# Fitting a nanobody to a GIY-YIG nuclease family protein

How do you grip a surface that is both greasy and charged? At this site on a GIY-YIG nuclease family protein from Eubacteriales, a helix presents methionine, leucine and tyrosine side chains among lysines, then runs out into a charged loop. Covering nonpolar groups generally pays, while taking water away from charges costs energy, and here the two lie side by side.

Every structure and outcome we discuss is a computational prediction, and none has been measured in the laboratory.

Here is the target: MAKKETNAPMTGQDSTGNEKKSRAGTCPSGFYIYIGPNIKKHIQTGTIYRGTRAHALKQAAEAIKAYPLVKTLIVSGDALPEARLKVKAPGNALYANYMKLKLMGKEGK

And here is the starting nanobody: QLQLVESGGGLVQAGGSMRLSCAASRNIRGYLTGWHRQAPGKQRELVAKILLGYTYYADSVKGRFTISRDNTKNTVYLQMNSLKVEDTAVYYCAALSVFDDYEYWGQGTQVTVSS

The two are predicted to dock like this:
């Protein structure tokens, strides 16, 4: 489903593309998903958060506090097909953030 | 299948320096590489790791050890300076495939620091 991202007076968002032309903070797919690496004791790859982006970030708040880059890898379900390609593409910001998290995640791995 | 072979270990006096090398059998792009060590009677512990030029060091070695990587030679290095008796251990090279989490380990090289 195509997302609607807007700078309309309501809840328009920045150019990061995390929310498509927003409608009260809910994306068309109705969920957000973490596509970064597993970080033991903090967050698992593929964790799904239903509802708004704000709610997803609240549910992941402990992980984001420990590893701020986690926030950049929580993407809407509508962005997921493109984001999965970007996270594996050298030169992309998602790729760089994935790699930094992989390095900084649970010591001993 | 990735194979890792460590070299450069041996006996050194406290305060001395030593450089370990880890040769990989193929391209190490896409791998998080690093060094771990295991002293007698202790669990294996992370020493240092490197990915895309970013490095991490255990607190016990910060400022004394430097990890580096030469992707053209598929080789990971550990420069160890200001060595202490407590650094005595078997040092293992490790590589973790970033996207599928496969781990590869060398057989280890002994480092012995005498006082």
């Amino acid at each position: 489903m195509a997302k609607k991202e807007t700078n309309a007076p309501m809840t328009g968002q920045d150019s990061t593309g995390n929310e498509k032309k927003s409608r009260a903070g809910t994306c068309p797919s109705g969920f957000y998903i973490y596509i970064g690496p597993n970080i033991k004791k903090h967050i698992q790859t593929g964790t799904i958060y239903r509802g708004t982006r704000a709610h997803a970030l609240k549910q992941a708040a402990e992980a984001i506090k420990a590893y701020p880059l986690v926030k950049t890898l929580i993407v809407s379900g509508d962005a997921l097909p493109e984001a999965r390609l970007k996270v594996k593409a050298p030169g992309n910001a998602l790729y760089a953030n994935y790699m930094k998290l992989k390095l900084m995640g649970k010591e001993g791995k | 299948q990735l194979q890792l072979v460590e070299s450069g270990g041996g006996l050194v006096q406290a305060g001395g320096s030593m450089r370990l090398s880890c040769a990989a059998s193929r391209n190490i792009r896409g791998y998080l590489t690093g060094w771990h060590r295991q002293a007698p009677g202790k669990q294996r512990e992370l020493v240092a790791k490197i990915l895309l030029g970013y490095t991490y060091y255990a607190d016990s070695v910060k400022g004394r050890f430097t990890i580096s990587r030469d992707n053209t030679k598929n080789t990971v290095y550990l420069q160890m300076n200001s060595l202490k008796v407590e650094d005595t251990a078997v040092y293992y090279c490790a590589a973790l495939s970033v996207f599928d989490d496969y781990e590869y380990w060398g057989q280890g090289t002994q480092v012995t620091v005498s006082s």

We number each chain sequentially, without an antibody numbering scheme. At the start, the binder's CDR2 lies against target Met99, Lys100 and Leu103, while its CDR3 meets a patch that includes target Tyr98, Met99 and Lys102. Each round mutates the running best and is compared with it.

## Round 1: Y56L

We begin with Y56L in CDR2, and it ranks better than the start. The binder's Tyr56 has no consistent partner, whereas Leu56 rests against target Leu103, which binder Leu51 now lets go. A compact aliphatic side chain probably fits this nonpolar spot more easily than a phenol ring. We carry Leu56 forward.

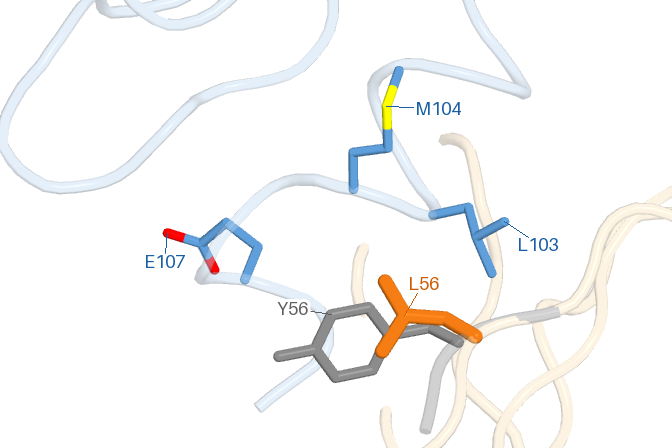
Y56L near target Leu103, Met104 and Glu107, with the old side chain gray, the new one orange and target residues blue. Here and below, any dashes link polar atoms that lie close in one sampled model; the description keeps to bonds found in a majority of the models.

## Round 2: I50E

I50E, also in CDR2, is computed to be unfavorable. Either residue only grazes target Leu103, but the neighboring binder Leu51 loses its contact with target Lys102. The cost may be indirect, with a charge unsettling the strand that positions Leu51. Ile50 stays.

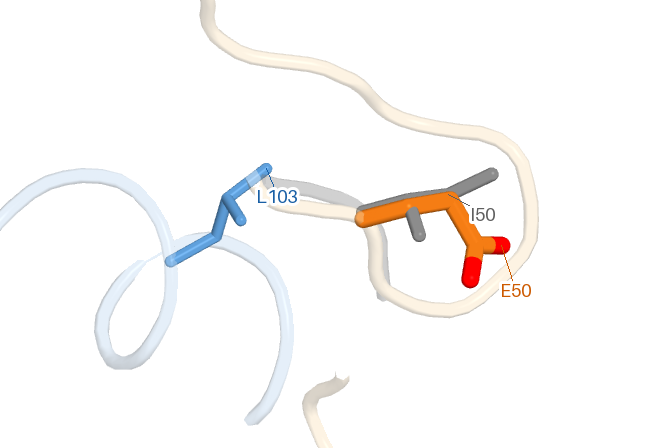
I50E beside target Leu103.

## Round 3: L96R

In CDR3, L96R leaves the ranking essentially unchanged. Like the leucine, arginine lies against target Lys102, and it also reaches target Glu107. But it brings positive charge close to that lysine, and binder Val98 loses its packing against target Tyr98. Gains and costs plausibly cancel, and the running best stands.

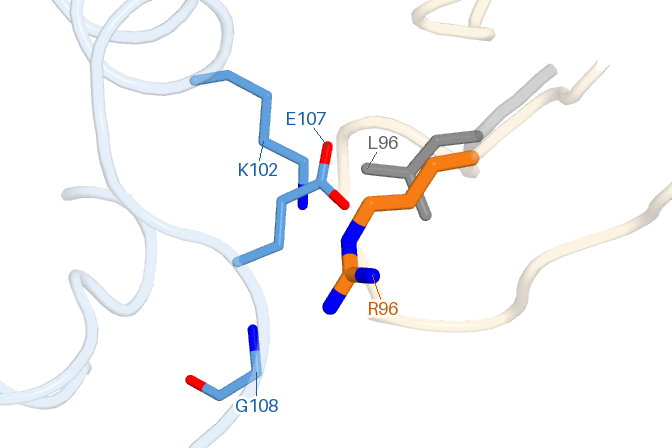
L96R with target Lys102, Glu107 and Gly108.

## Round 4: Y54V

With Y54V in CDR2, predicted binding is far weaker. The binder's Tyr54 leans on target Lys100, whose hydrocarbon stem offers a surface for a ring. The valine variant cannot be placed reliably on the target, so we can only suspect that a short, branched side chain lacks the reach. We keep the running best.

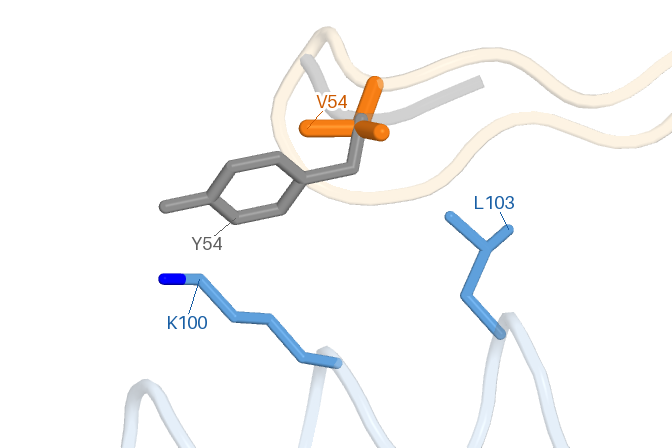
Y54V with target Lys100 and Leu103.

## Round 5: V98I

V98I in CDR3 is computed to be neutral. Isoleucine still touches target Tyr98 and Met99 and keeps the backbone hydrogen bond to target Lys102, though it stops packing against that lysine. New backbone hydrogen bonds link it to target Tyr98, and binder Ser97 to target Lys102. The rearrangement brings no net gain, so Val98 stays.

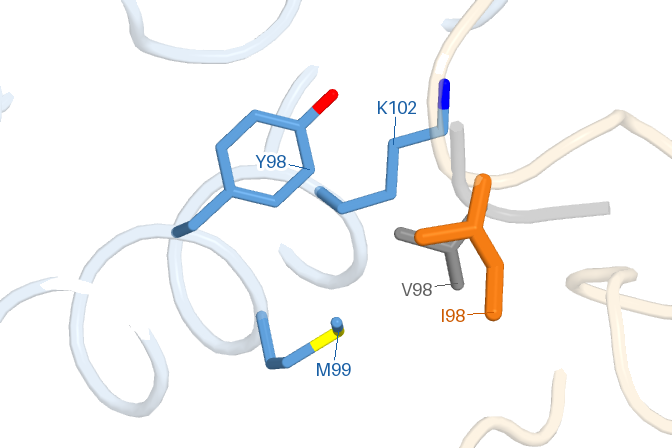
V98I among target Tyr98, Met99 and Lys102.

## Round 6: R29Y

R29Y, in CDR1, underperforms in silico. The arginine has no lasting contact, while the tyrosine reaches target Pro90. Meanwhile, target Lys102 loses both its packing with binder Leu51 and its hydrogen bond with the backbone of binder Val98. A contact at the rim seems to come at the center's expense, and we retain Arg29.

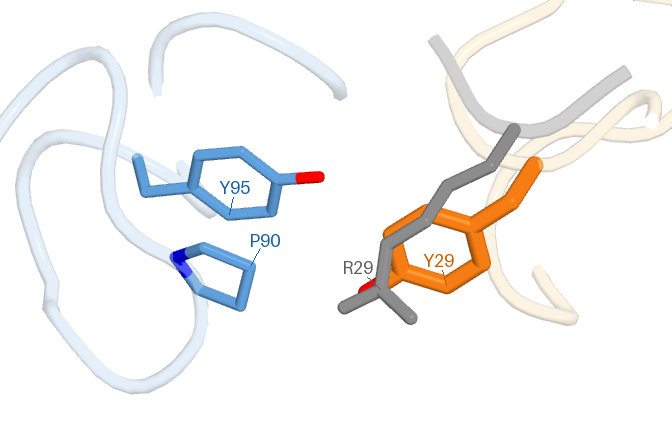
R29Y with target Pro90 and Tyr95.

## Round 7: L51Y

Back in CDR2, L51Y ranks far worse. The binder's Leu51 nestles against target Met99 and Lys102, and with tyrosine there, no trustworthy arrangement of the complex emerges. A likely reading is that the larger, rigid ring and its hydroxyl do not fit this space. Leu51 remains.

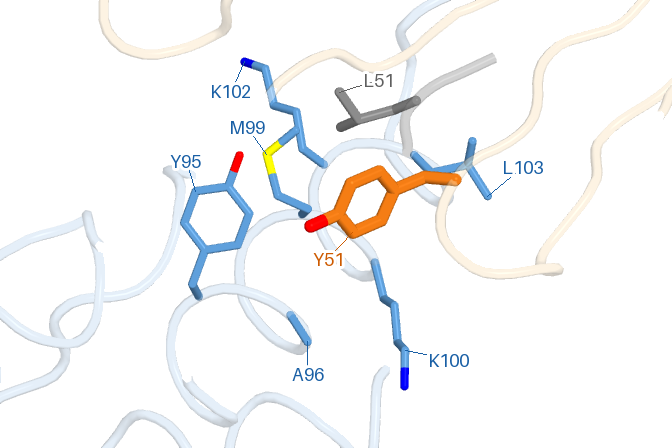
L51Y among target residues including Met99, Lys102 and Leu103.

## Round 8: Y54R and D101G

Pairing Y54R in CDR2 with D101G in CDR3 is computed to be strongly unfavorable. In the running best, binder Tyr54 meets target Lys100, and binder Asp101 forms a salt bridge with target Lys102. The variant's placement is too uncertain to read. Adding a positive charge and removing a negative one near lysines could both hurt, but we cannot separate the effects. Neither mutation is kept.

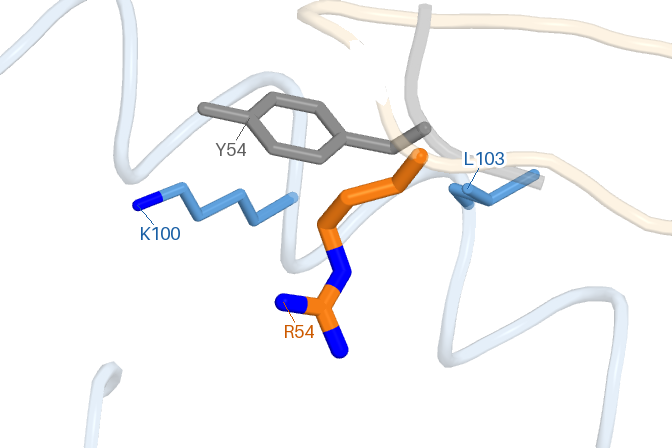
Y54R with target Lys100 and Leu103.

## Round 9: L52R

L52R in CDR2 ranks about level with the running best. Leucine sits against target Tyr95 and Met99, which arginine merely brushes. Binder Val98 also stops packing against target Lys102, and binder Glu103 approaches the like-charged target Glu107. The contacts do not explain why this is tolerated. We stay with Leu52.

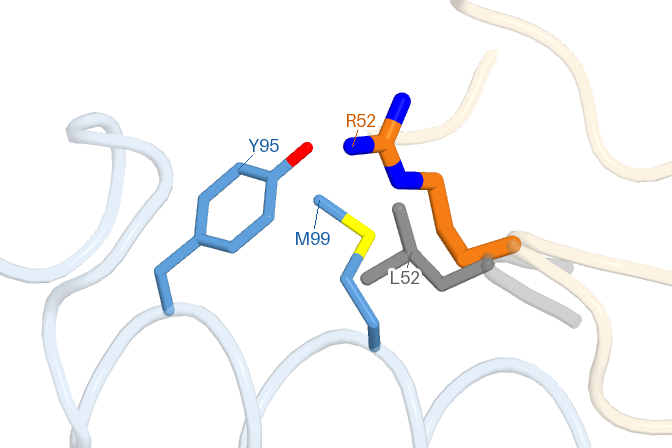
L52R beside target Tyr95 and Met99.

## Round 10: D100G

With D100G in CDR3, predicted binding is stronger. The aspartate has no stable partner, and glycine only skims target Tyr98 and Lys102. Around it, binder Ser97 gains a backbone hydrogen bond to target Lys102, while that lysine loses its packing with binder Val98 and its salt bridge with binder Asp101.

Glycine allows backbone angles that other residues resist, so it may let the loop settle more comfortably, even at the price of a salt bridge. Gly100 joins Leu56 in the running best.

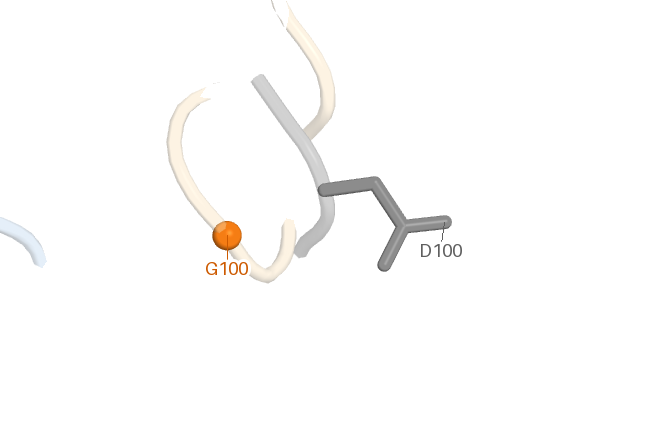
D100G, with no target residue near enough to be drawn.

## Round 11: L56D

L56D in CDR2 ranks worse. By now the binder's Leu56 makes only light contact with target Leu103 and Met104, and aspartate holds no contact at all. A carboxylate presumably prefers water to this nonpolar pair, so we keep the leucine.

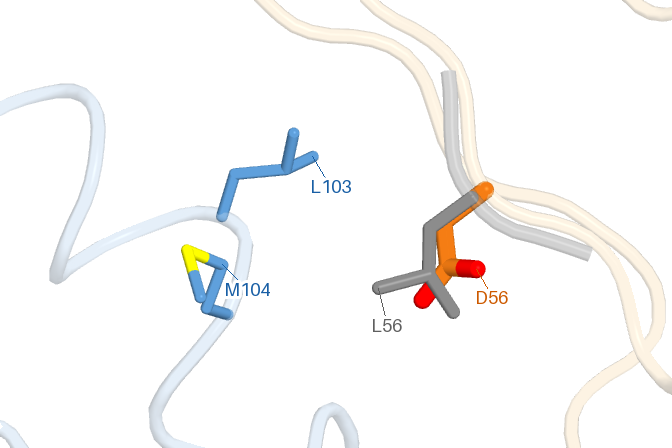
L56D near target Leu103 and Met104.

## Round 12: Y54F

Y54F in CDR2 leaves predicted binding about the same. In the current complex, the binder's tyrosine just brushes target Leu103, and phenylalanine does likewise. The hydroxyl appears to contribute little. The running best is unchanged.

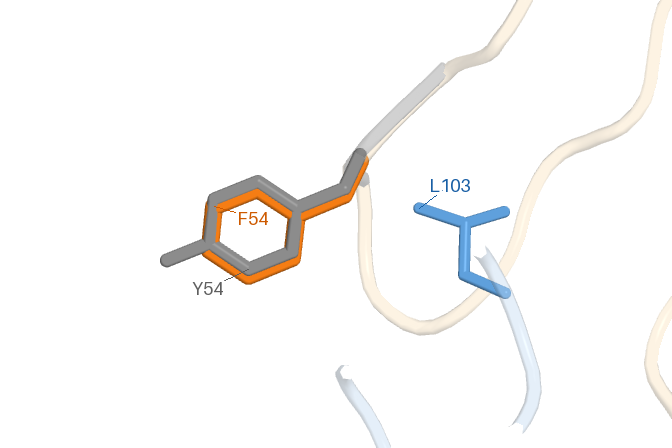
Y54F beside target Leu103.

## Round 13: V98A

V98A in CDR3 underperforms severely in silico. The binder's valine contacts target Tyr98 and Met99 and makes backbone hydrogen bonds to target Tyr98 and Lys102. The alanine variant finds no dependable position. Alanine has the same backbone groups, so the missing nonpolar bulk is the likely cause. Val98 stays.

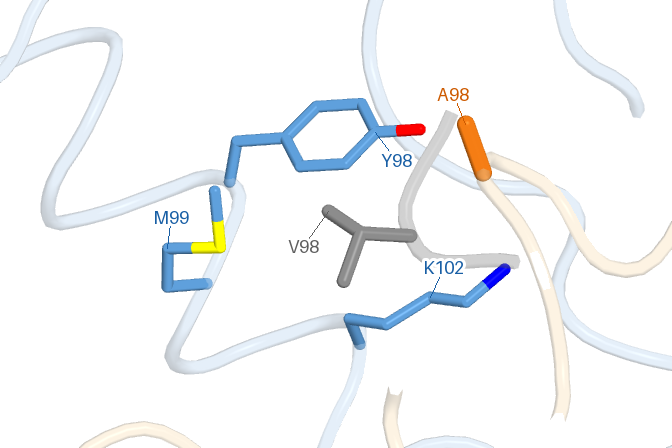
V98A, laid onto the earlier design's pose, with target Tyr98, Met99 and Lys102.

## Round 14: L56Y and G100W

Together, L56Y in CDR2 and G100W in CDR3 rank far worse. Neither aromatic residue keeps the light contacts of its predecessor, and the binder shifts. Its Tyr54, Phe99 and Asp101 regain contacts with target Lys100, Tyr95 and Lys102, respectively. However, binder Lys49 loses a salt bridge to target Glu107, and binder Ser97 and Val98 lose backbone hydrogen bonds to target Lys102 and Tyr98, respectively.

Each mutation removes a residue favored earlier, so both may contribute. We keep neither.

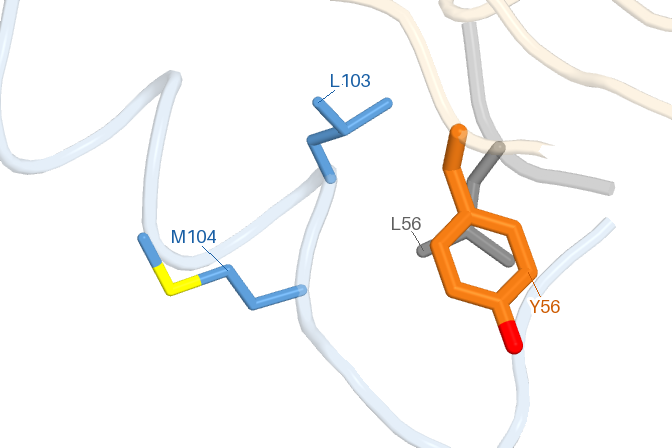
L56Y near target Leu103 and Met104.

## Round 15: F99D

For F99D in CDR3, predicted binding is much weaker. The binder's phenylalanine spans target Val87, Lys88, Tyr98 and Met99, whereas the aspartate variant yields no reliable complex. Nearby lysines might seem to invite an acid, but this patch apparently needs a broad nonpolar face. Phe99 remains.

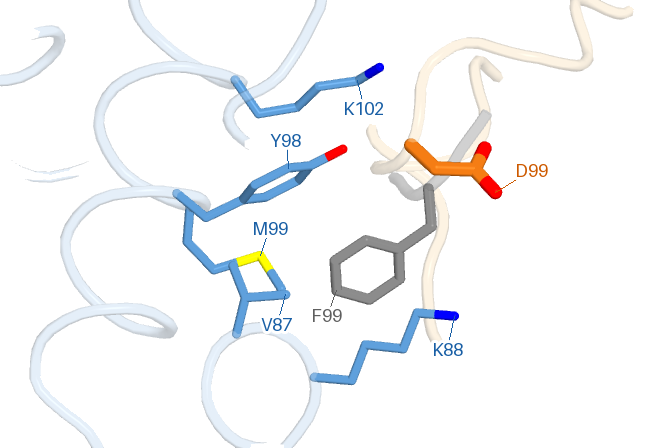
F99D, overlaid on the earlier design's pose, with target Val87, Lys88, Tyr98, Met99 and Lys102.

## Round 16: V98L

V98L in CDR3 performs on a par with the running best in silico. Leucine preserves the backbone hydrogen bonds to target Tyr98 and Lys102 and the contact with target Met99, while giving up packing against that tyrosine. Valine, isoleucine and leucine all seem to supply the bulk that alanine lacks. We continue with valine.

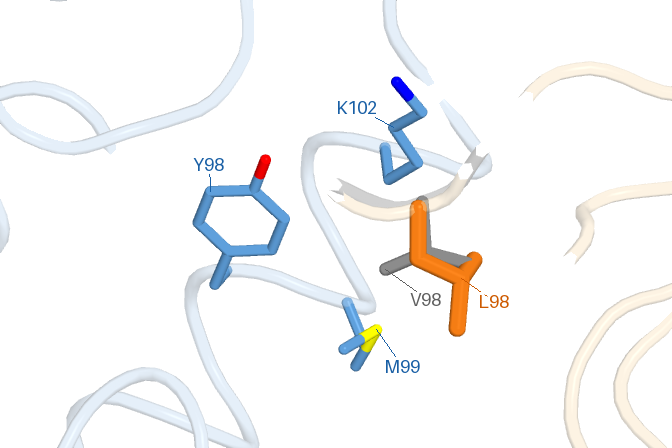
V98L among target Tyr98, Met99 and Lys102.

## Round 17: L96R and S97E

Combining L96R and S97E in CDR3 is computed to be favorable. Arginine keeps the leucine's contacts with target Lys102 and Glu107, despite sharing the lysine's charge. Glutamate keeps the serine's backbone hydrogen bond to that lysine, and binder Asp101 now reaches target Asn38.

L96R alone is neutral in round 3, so perhaps the glutamate offsets its positive charge. But that comparison predates binder Gly100, and S97E is never tested alone. We credit the pair and carry both forward.

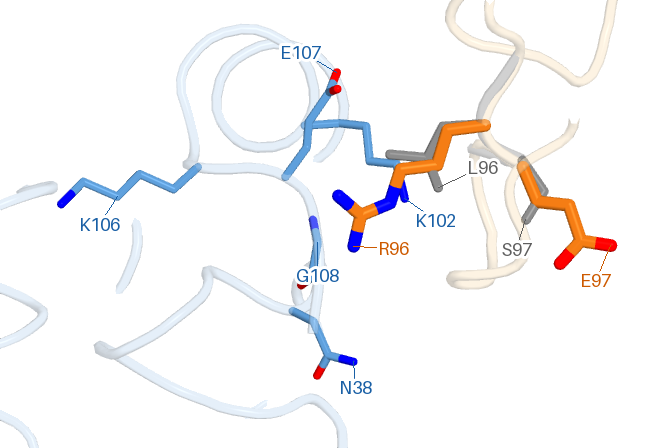
L96R and S97E with target Asn38, Lys102, Lys106, Glu107 and Gly108.

## Round 18: Y54M

Y54M in CDR2 outperforms the running best in silico. Where tyrosine only grazes target Leu103, methionine lies against target Met99 and Lys100, although binder Leu32 loses its contact with target Leu103. A flexible, uncharged chain may follow this surface better than a ring, with a reach that valine lacks. We adopt Met54.

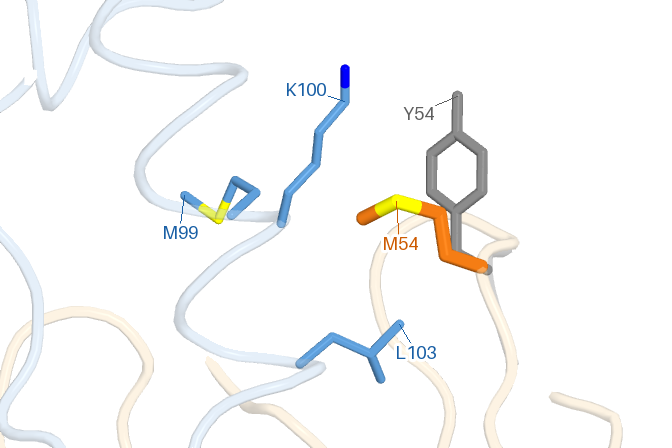
Y54M with target Met99, Lys100 and Leu103.

## Round 19: L52F and D101H

L52F in CDR2 with D101H in CDR3 ranks worse. Phenylalanine keeps the leucine's contact with target Met99 but loses target Tyr95. Histidine gives up the aspartate's hydrogen bond and packing with target Asn38. Target Lys102 also loses packing with binder Arg96 and a backbone hydrogen bond with binder Gly100. Either mutation could be responsible, and neither is kept.

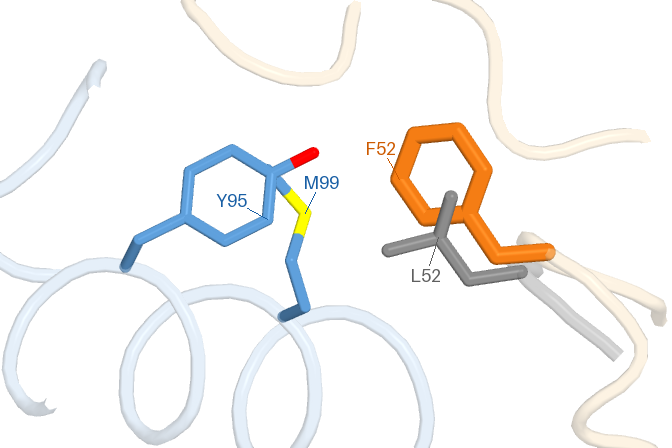
L52F beside target Tyr95 and Met99.

## What this target wants from a binder

The best design overall carries Y54M, Y56L, L96R, S97E and D100G. It ranks far better than the start, and its interface is predicted with confidence.

Here is its sequence: QLQLVESGGGLVQAGGSMRLSCAASRNIRGYLTGWHRQAPGKQRELVAKILLGMTLYADSVKGRFTISRDNTKNTVYLQMNSLKVEDTAVYYCAAREVFGDYEYWGQGTQVTVSS

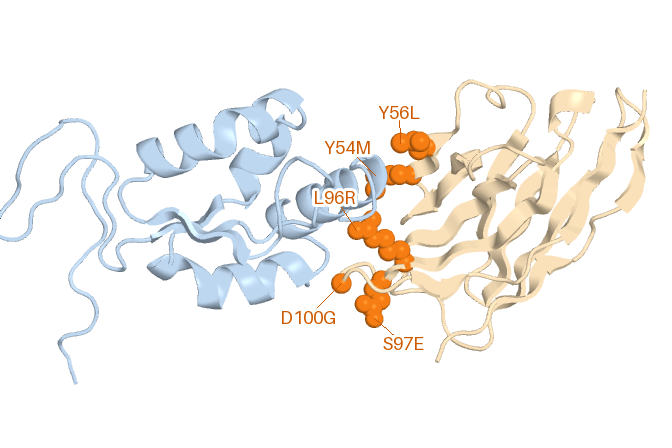
The whole final complex, with the target pale blue, the binder pale orange and side chains that differ from the start as orange spheres.

The predictions favor a nonpolar cover over target Tyr98, Met99 and Leu103. In the binder's CDR3, that means phenylalanine at 99 and valine, isoleucine or leucine at 98. In its CDR2, it means leucine at 51 and 56 and a long, uncharged side chain at 54, where methionine does best. Binder position 52 is more forgiving, accepting arginine as well as leucine.

Around that core, the favored design uses its CDR3 backbone to hydrogen bond with target Tyr98 and Lys102, with glycine at binder position 100 and the Arg96 and Glu97 pair alongside. Binder Lys49 bonds to the backbone of target Leu103 and forms a salt bridge with target Glu107, while binder Asp101 meets target Asn38.

The predictions argue against acids at binder positions 50, 56 and 99, against shrinking 54 or 98, and against tyrosine at 51 or 29. For all its lysines, this site is modelled to prefer well-fitted nonpolar side chains at the center, with charged ones around the edge.